# Nanobody design against a clostridial U32 peptidase

The target is a U32 family peptidase from Clostridia, possibly a single domain of it.

Target sequence: MEAILVQVNPKEIDFLNKIIEGYDGLAMVTTADAKEGLVEVHVTPDTREEVIRILEDFPVPVKILRR

Starting nanobody, numbered sequentially like the target: QVQLQESGGGLVQPGGSLRLSCAASGSALSAYTVGWYRQPPGKQREWVATITSSGRTYYADSVKGRFAISRDNAKNTVYLQMNDLKPEDTAVYYCNAFDSDTDSWGQGTQVTVSS

Predicted complex (target, then binder):
């Protein structure tokens, strides 16, 4: 299953990680490139749609690159 | 304050090629992550490709193997080489420069792929 690829302000990576981790079992986050603000969000087929909805409504700007 | 100007769009037949340019002024583009996005007629803007400040590249699945993003720091320009163009590639193409303090967009260039 391909990860969702997102871009955020690098200063917000820790915040993104913490918020996603707060949803028990929903997704796992890995940093693809900390300097560039590139983050992979690993989901299951069952969680993908909900995670995209969360990212679209995120408290800070998130660019969803690969959905 | 970086300013971006896209160019190189036009009308091309299916199977053809175009090279888009994203020229920057006001700041060195080498410091930014640069992305190409496109907005097809009547649809939302979608991501196409990204090149990081270190030169690492990422592509949307729909363009892998056909498009290549590259950077020429001496000309302060990022390119999108588009090969094997298809009607579904028809869109306005925008470049974006991004870092911790910047999220700047160009005005766009039209690409039309039609027989």
């Amino acid at each position: 299953m391909e990860a969702i690829l997102v871009q955020v302000n690098p200063k917000e990576i820790d915040f993104l990680n913490k918020i996603i981790e707060g949803y028990d079992g929903l997704a796992m986050v890995t940093t693809a490139d900390a300097k560039e603000g590139l983050v992979e969000v690993h989901v299951t087929p069952d969680t993908r749609e909900e995670v995209i909805r969360i990212l679209e409504d995120f408290p800070v700007p998130v660019k969803i690159l690969r959905r | 304050q970086v300013q971006l100007q896209e160019s190189g769009g036009g009308l091309v037949q299916p199977g053809g090629s175009l090279r888009l340019s994203c020229a920057a002024s006001g700041s060195a583009l080498s410091a930014y992550t640069v992305g190409w996005y496109r907005q097809p007629p009547g649809k939302q803007r979608e991501w196409v490709a990204t090149i990081t400040s270190s030169g690492r590249t990422y592509y949307a699945d729909s363009v892998k193997g056909r498009f290549a993003i590259s950077r020429d720091n001496a000309k302060n320009t990022v390119y999108l080489q588009m090969n094997d163009l298809k009607p579904e590639d028809t869109a306005v193409y925008y470049c974006n420069a991004f870092d911790s303090d910047t999220d700047s967009w160009g005005q766009g260039t039209q690409v039309t792929v039609s027989s």

All structures and effects on binding here are a prediction model's best guesses, not measurements.

## CDR1 and CDR2 near the target's Glu36 and Leu38

The first design changes threonine 52 to lysine and serine 53 to arginine, both in CDR2, and ranks far below its parent, the starting nanobody. Originally Thr52 rests against the target's Glu36 and Ser53 hydrogen-bonds to it. Positive charges might seem ideal beside a glutamate, but the variant cannot be placed reliably. Long side chains may not fit where short ones sit so close.

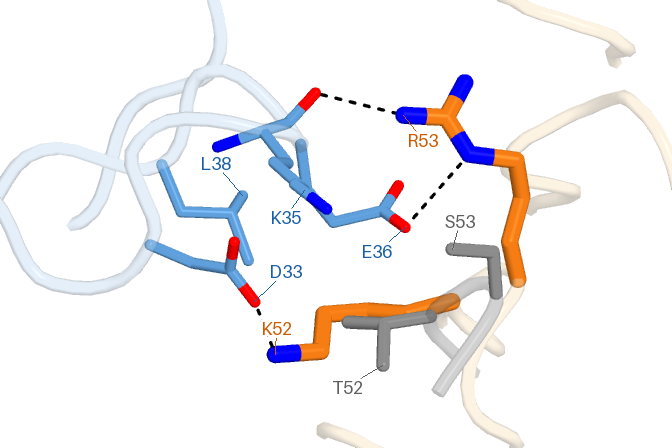
Threonine 52 to lysine and serine 53 to arginine, with old side chains gray, new ones orange, and the target's Asp33, Lys35, Glu36 and Leu38 blue. Throughout, dashed lines are the polar contacts of just the one model drawn; a bond that most other predictions lack is treated as absent in the text.

Changing threonine 33 to valine (CDR1), tyrosine 58 to leucine (CDR2) and phenylalanine 98 to tyrosine (CDR3) gives a much weaker expected binder, with an uncertain pose. Valine lacks the hydroxyl that Thr33 offers the target's Glu36, while tyrosine adds one where Phe98 lies against the target's Gln7, Val8, Asn9 and Lys63. Either could hurt, as could the change at 58.

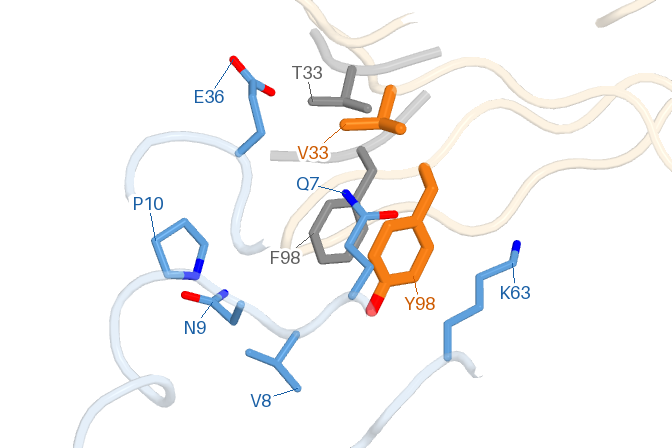
Phenylalanine 98 to tyrosine and threonine 33 to valine, with the target's Gln7 to Pro10, Glu36 and Lys63.

With serine 53 to asparagine and tyrosine 58 to aspartate, the design ranks far lower, and no dependable placement emerges. The parent's Tyr58 covers the target's Leu5 and Leu38, a greasy patch that probably suits a carboxylate poorly. Asn53 may also disturb the hydrogen bonding to the target's Glu36.

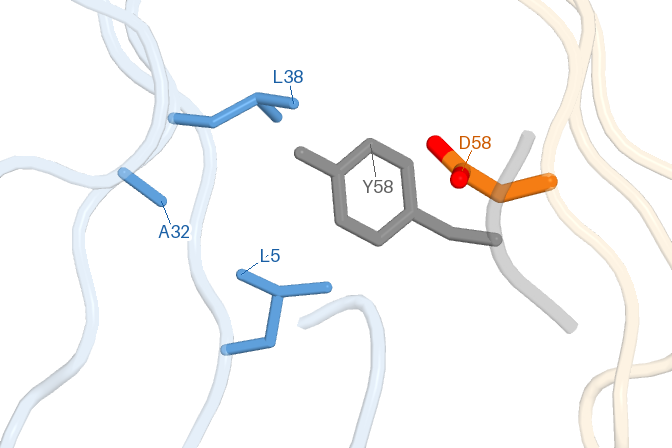
Tyrosine 58 to aspartate, with the target's Leu5, Ala32 and Leu38.

The next design combines threonine 33 to asparagine, tyrosine 58 to leucine and, in CDR3, threonine 102 to isoleucine. It is expected to be a much stronger binder and becomes the parent. The pose shifts: Asn33 hydrogen-bonds to the target's Gln7 rather than Glu36, Leu58 keeps a hydrophobic contact with its Leu38, and Ile102 grazes its Pro61.

The binder's Thr52 and Ser54 take over hydrogen bonding to Glu36 from Ser53. In the framework, Gln44 gains a hydrogen bond to the target's Arg67, while Tyr37 and Trp47 lose contact with the target's Leu65 and Arg66, respectively. No single change can take the credit, but Leu58 is evidently workable despite its earlier company.

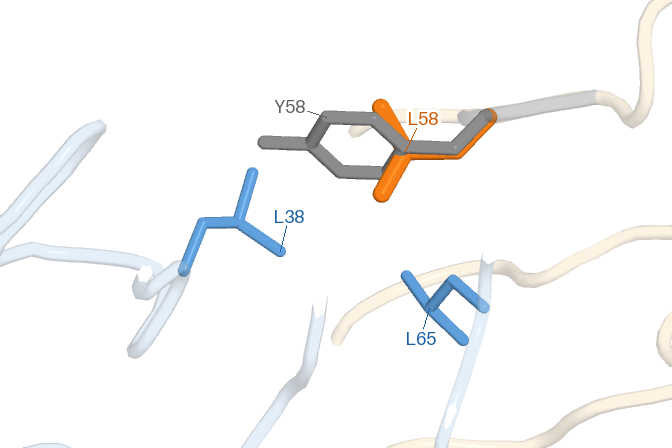
Tyrosine 58 to leucine, with the old binder laid onto the new pose beside the target's Leu38 and Leu65.

## CDR3 and its neighbors around the target's Asn9 and Lys63

Asparagine 33 to threonine, with serine 100 to glycine and aspartate 103 to glutamate in CDR3, ranks far lower. Thr33 still bonds to the target's Gln7, and Glu103 keeps the salt bridge to its Lys63. However, glycine gives up most of Ser100's contact with the target's Asn9 and Glu12. The binder also loses the bond from Gln44, and its Asp61 approaches the target's like-charged Glu2. Preserving a salt bridge does not preserve the interface around it.

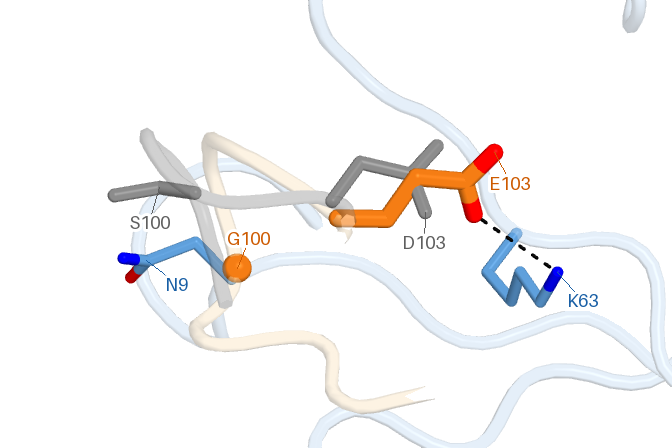
Serine 100 to glycine and aspartate 103 to glutamate, with the old binder on the new pose beside the target's Asn9 and Lys63.

Serine 100 to tyrosine plus aspartate 103 to glycine is expected to bind much more weakly, and the model cannot settle on a complex. Glycine cannot form the salt bridge to the target's Lys63, and tyrosine may be too bulky for the space by its Asn9 and Glu12.

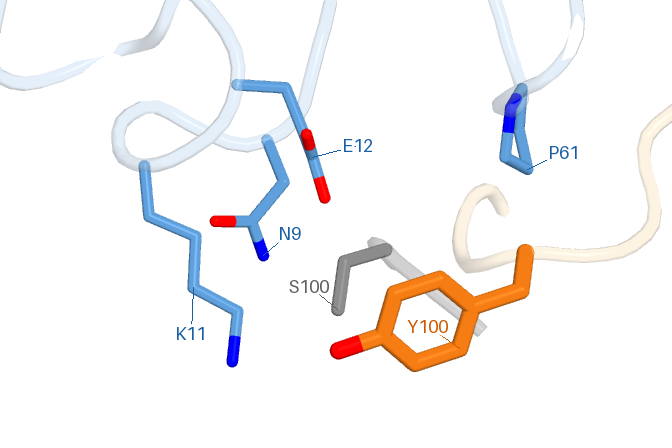
Serine 100 to tyrosine, laid onto the parent's pose with the target's Asn9, Lys11, Glu12 and Pro61.

A design with leucine 58 to threonine and, at the base of CDR3, asparagine 96 to tyrosine also ranks far lower. Its placement is unreliable. Threonine offers less hydrophobic surface to the target's Leu38, and a ring may crowd the spot where Asn96 only brushes the target's Lys63.

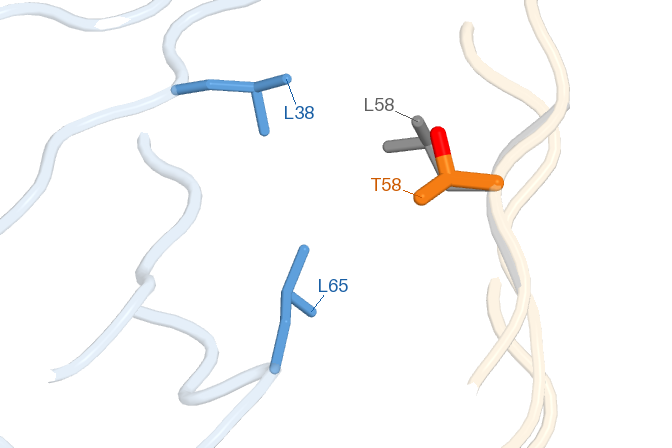
Leucine 58 to threonine, laid onto the parent's pose with the target's Leu38 and Leu65.

Changing serine 100 to leucine and isoleucine 102 to arginine leaves the ranking about level, so the parent stays. The nanobody docks differently, with Leu100 against the target's Gln7, Val8 and Asn9 instead of Asn9 and Glu12. Arg102 only skims the target's Lys63. This looks like an exchange of one arrangement for a comparable one.

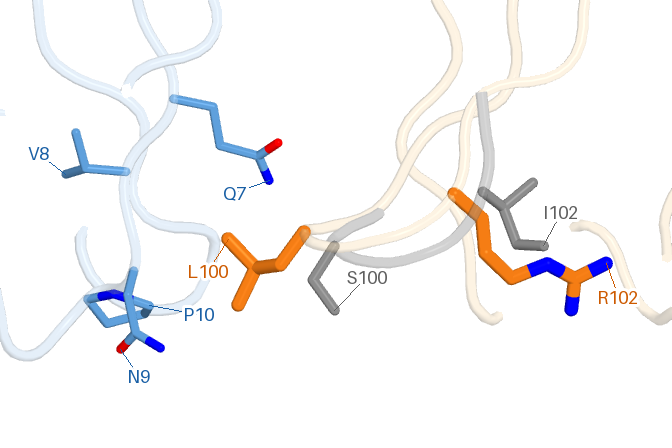
Serine 100 to leucine and isoleucine 102 to arginine, with the old binder on the new pose beside the target's Gln7 to Pro10.

## CDR2 at the target's Glu36, with CDR1 and CDR3 alongside

Serine 53 to threonine and arginine 56 to threonine, both in CDR2, give a design that ranks higher and becomes the parent. Position 53 has no steady target contact before or after. Arg56 forms a salt bridge with the target's Asp33 and leans on its Glu36; Thr56 gives up that bridge but hydrogen-bonds to Glu36, joining Thr52 and Ser54. A compact hydroxyl may serve better here than a flexible, exposed charge, although Thr53 could contribute indirectly.

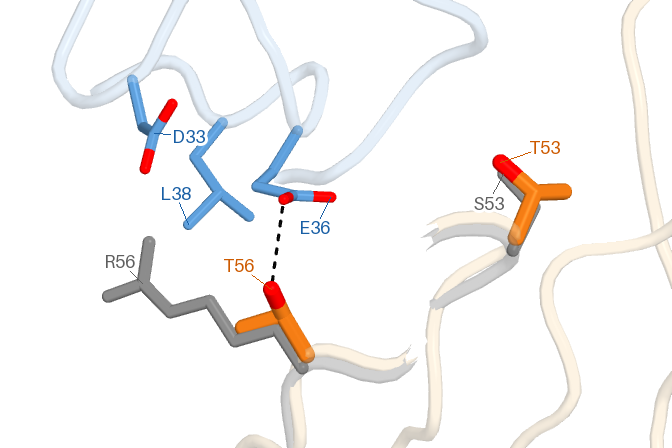
Arginine 56 to threonine and serine 53 to threonine, with the target's Asp33, Glu36 and Leu38.

Threonine 56 to leucine with serine 100 to leucine is expected to be a weaker binder. Neither leucine can keep the parent's hydrogen bonds, from Thr56 to the target's Glu36 and from Ser100 to its Glu12. In a different pose, Leu56 meets the target's Ala32 and Leu100 again finds Gln7, Val8 and Asn9. Since Leu100 is tolerated earlier, position 56 is the likelier cause.

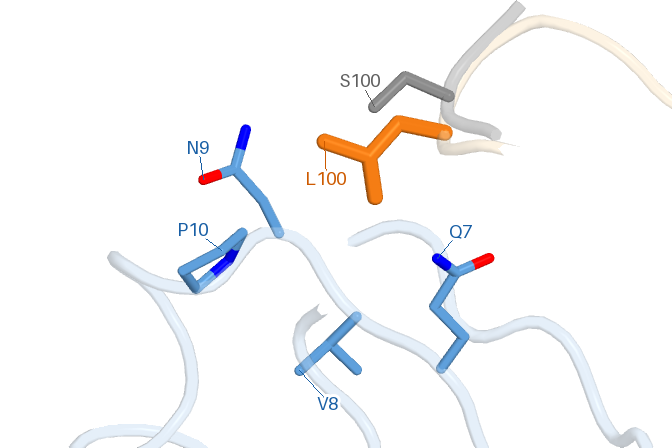
Serine 100 to leucine, with the old binder on the new pose beside the target's Gln7 to Pro10.

The design with threonine 56 to serine, phenylalanine 98 to tyrosine and aspartate 99 to glycine falls far lower in the ranking. Ser56 still bonds to the target's Glu36, but CDR3 loses coverage. Phe98 spans the target's Gln7, Val8, Pro61 and Lys63, whereas Tyr98 keeps only Lys63, and Gly99 loses aspartate's faint contacts. The binder's Asn33 and Gln44 also lose their hydrogen bonds. The added hydroxyl or a looser loop may be unseating the ring.

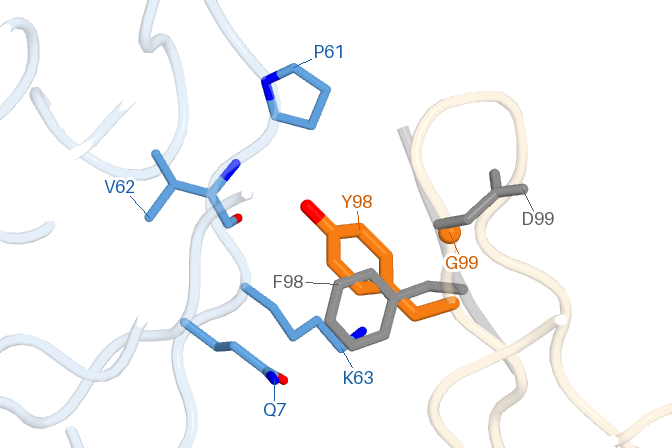
Phenylalanine 98 to tyrosine and aspartate 99 to glycine, with the old binder on the new pose beside the target's Gln7 and Pro61 to Lys63.

Asparagine 33 to threonine together with serine 100 to threonine ranks lower. Thr33 hardly reaches the target's Gln7 this time. Thr100 stays against the target's Asn9 and Glu12 but without serine's hydrogen bond to Glu12. New contact between the binder's Asn96 and the target's Lys63 apparently does not compensate.

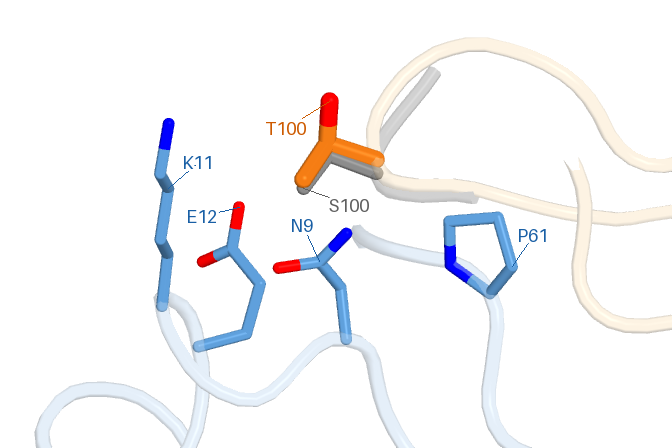
Serine 100 to threonine, with the target's Asn9, Lys11, Glu12 and Pro61.

Expected binding is much weaker for phenylalanine 98 to isoleucine with isoleucine 102 to leucine, and the docking is uncertain. Ile102 is only marginally in contact with the target's Pro61, so suspicion falls on position 98. A branched side chain probably cannot cover the surface that the flat ring does.

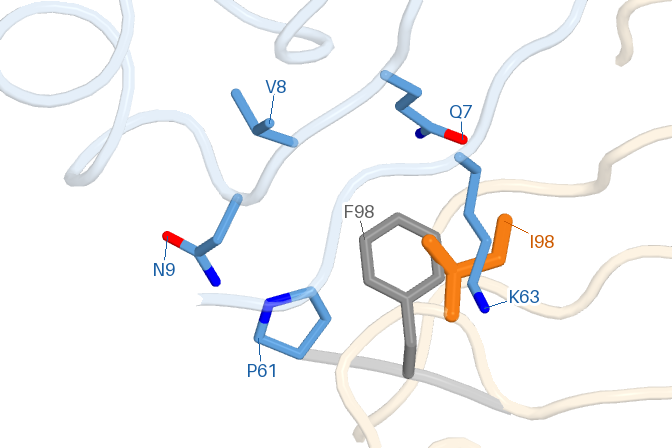
Phenylalanine 98 to isoleucine, laid onto the parent's pose with the target's Gln7 to Asn9, Pro61 and Lys63.

Asparagine 33 to serine, serine 54 to threonine and serine 100 to leucine yield about the same rank as the parent, which is kept. Ser33 leaves the target's Gln7 and just brushes its Glu36. Thr54 bonds to the target's Asp33 instead of Glu36 and touches its Lys35. As in every Leu100 design, the pose is different and the leucine lies along the target's Gln7, Val8 and Asn9, perhaps offsetting the lost contacts.

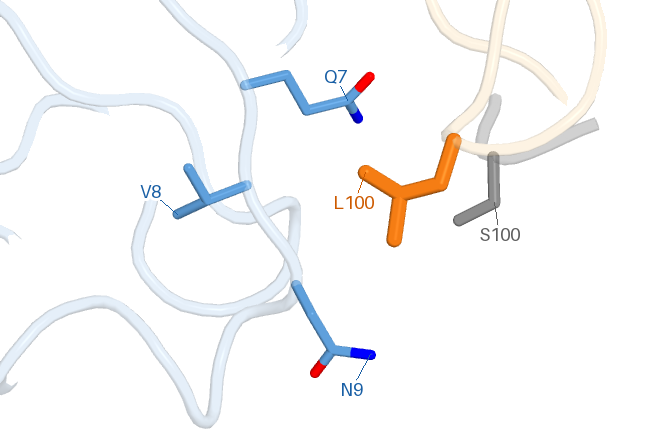
Serine 100 to leucine, with the old binder on the new pose beside the target's Gln7, Val8 and Asn9.

Changing asparagine 33 to alanine, serine 54 to glycine and threonine 56 to serine produces a much weaker expected binder. Ala33 cannot bond to the target's Gln7, and positions 54 and 56 let go of its Glu36. As the pose shifts, the binder's Thr53 picks up Glu36, but Thr52 and Gln44 lose their hydrogen bonds and Leu58 leaves the target's Leu38. Trimming these polar side chains together seems to loosen the wider interface.

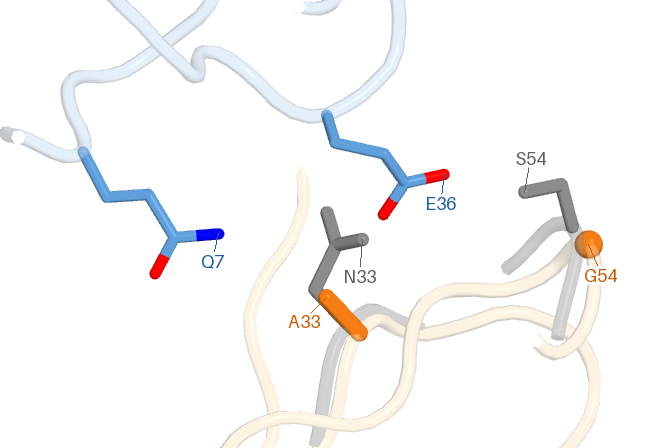
Asparagine 33 to alanine and serine 54 to glycine, with the old binder on the new pose beside the target's Gln7 and Glu36.

With serine 54 to asparagine, phenylalanine 98 to valine and aspartate 99 to asparagine, the design ranks far lower and has no trustworthy pose. Valine is probably too small to bridge the target's Val8 and Pro61 as Phe98 does. Asn54 may also disrupt the bonding to the target's Glu36, so the blame cannot be separated.

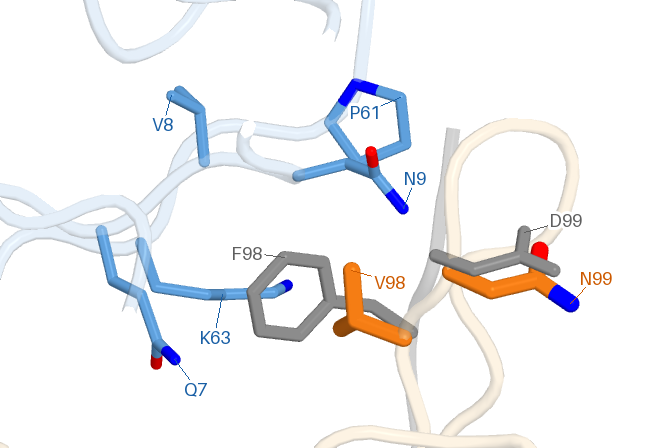
Phenylalanine 98 to valine and aspartate 99 to asparagine, laid onto the parent's pose with the target's Gln7 to Asn9, Pro61 and Lys63.

Serine 54 to tyrosine, threonine 56 to histidine and serine 100 to threonine together rank far below the parent. Tyr54 lies against the target's Lys35 and Glu36, and His56 scarcely meets Glu36; neither keeps its predecessor's hydrogen bond. Thr100 bonds to the target's Asn9 instead of Glu12. Rings seem poor substitutes for the small hydroxyls around Glu36.

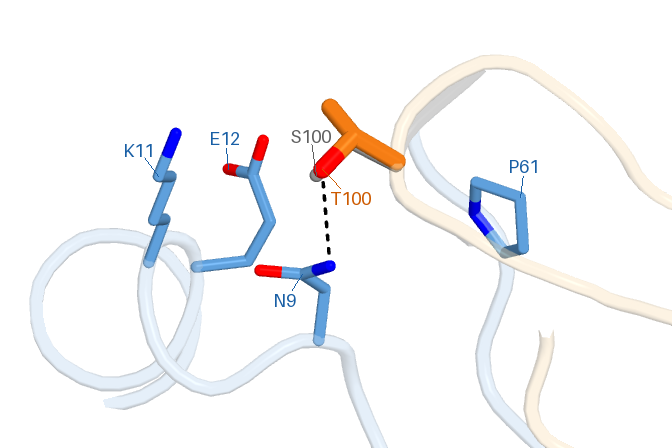
Serine 100 to threonine, with the target's Asn9, Lys11, Glu12 and Pro61.

## The whole interface

The best design carries threonine 33 to asparagine, serine 53 to threonine, arginine 56 to threonine, tyrosine 58 to leucine and threonine 102 to isoleucine. It is expected to be a much stronger binder than the starting nanobody, and its interface is predicted with confidence.

Final sequence: QVQLQESGGGLVQPGGSLRLSCAASGSALSAYNVGWYRQPPGKQREWVATITTSGTTLYADSVKGRFAISRDNAKNTVYLQMNDLKPEDTAVYYCNAFDSDIDSWGQGTQVTVSS

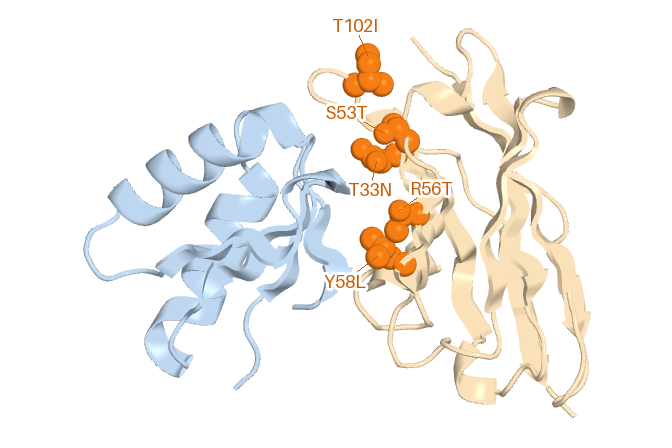
The final complex, with the target pale blue, the binder pale orange and side chains that differ from the start as orange spheres.

Because the changes come in groups, preferences at single positions are inferences. The predictions favor small hydroxyl side chains around the target's Glu36, supplied by the binder's Thr52, Ser54 and Thr56. They also favor phenylalanine at binder position 98, spanning the target's Gln7, Val8, Pro61 and Lys63: every design that replaces it ranks far lower.

Around these anchors, the favored binder has Asn33 bonding to the target's Gln7, a hydrophobic Leu58 on its Leu38, and an acidic Asp103 paired with its Lys63. Ser100 bonds to the target's Glu12, although leucine there can support a comparable alternative pose. The framework contributes too, with Gln44 at the target's Arg67 and Trp47 on its Leu65.

The predictions argue against long positive or bulky side chains at the binder's Glu36 contacts, small polar or charged ones at position 58, and glycine in place of side chains that touch the target.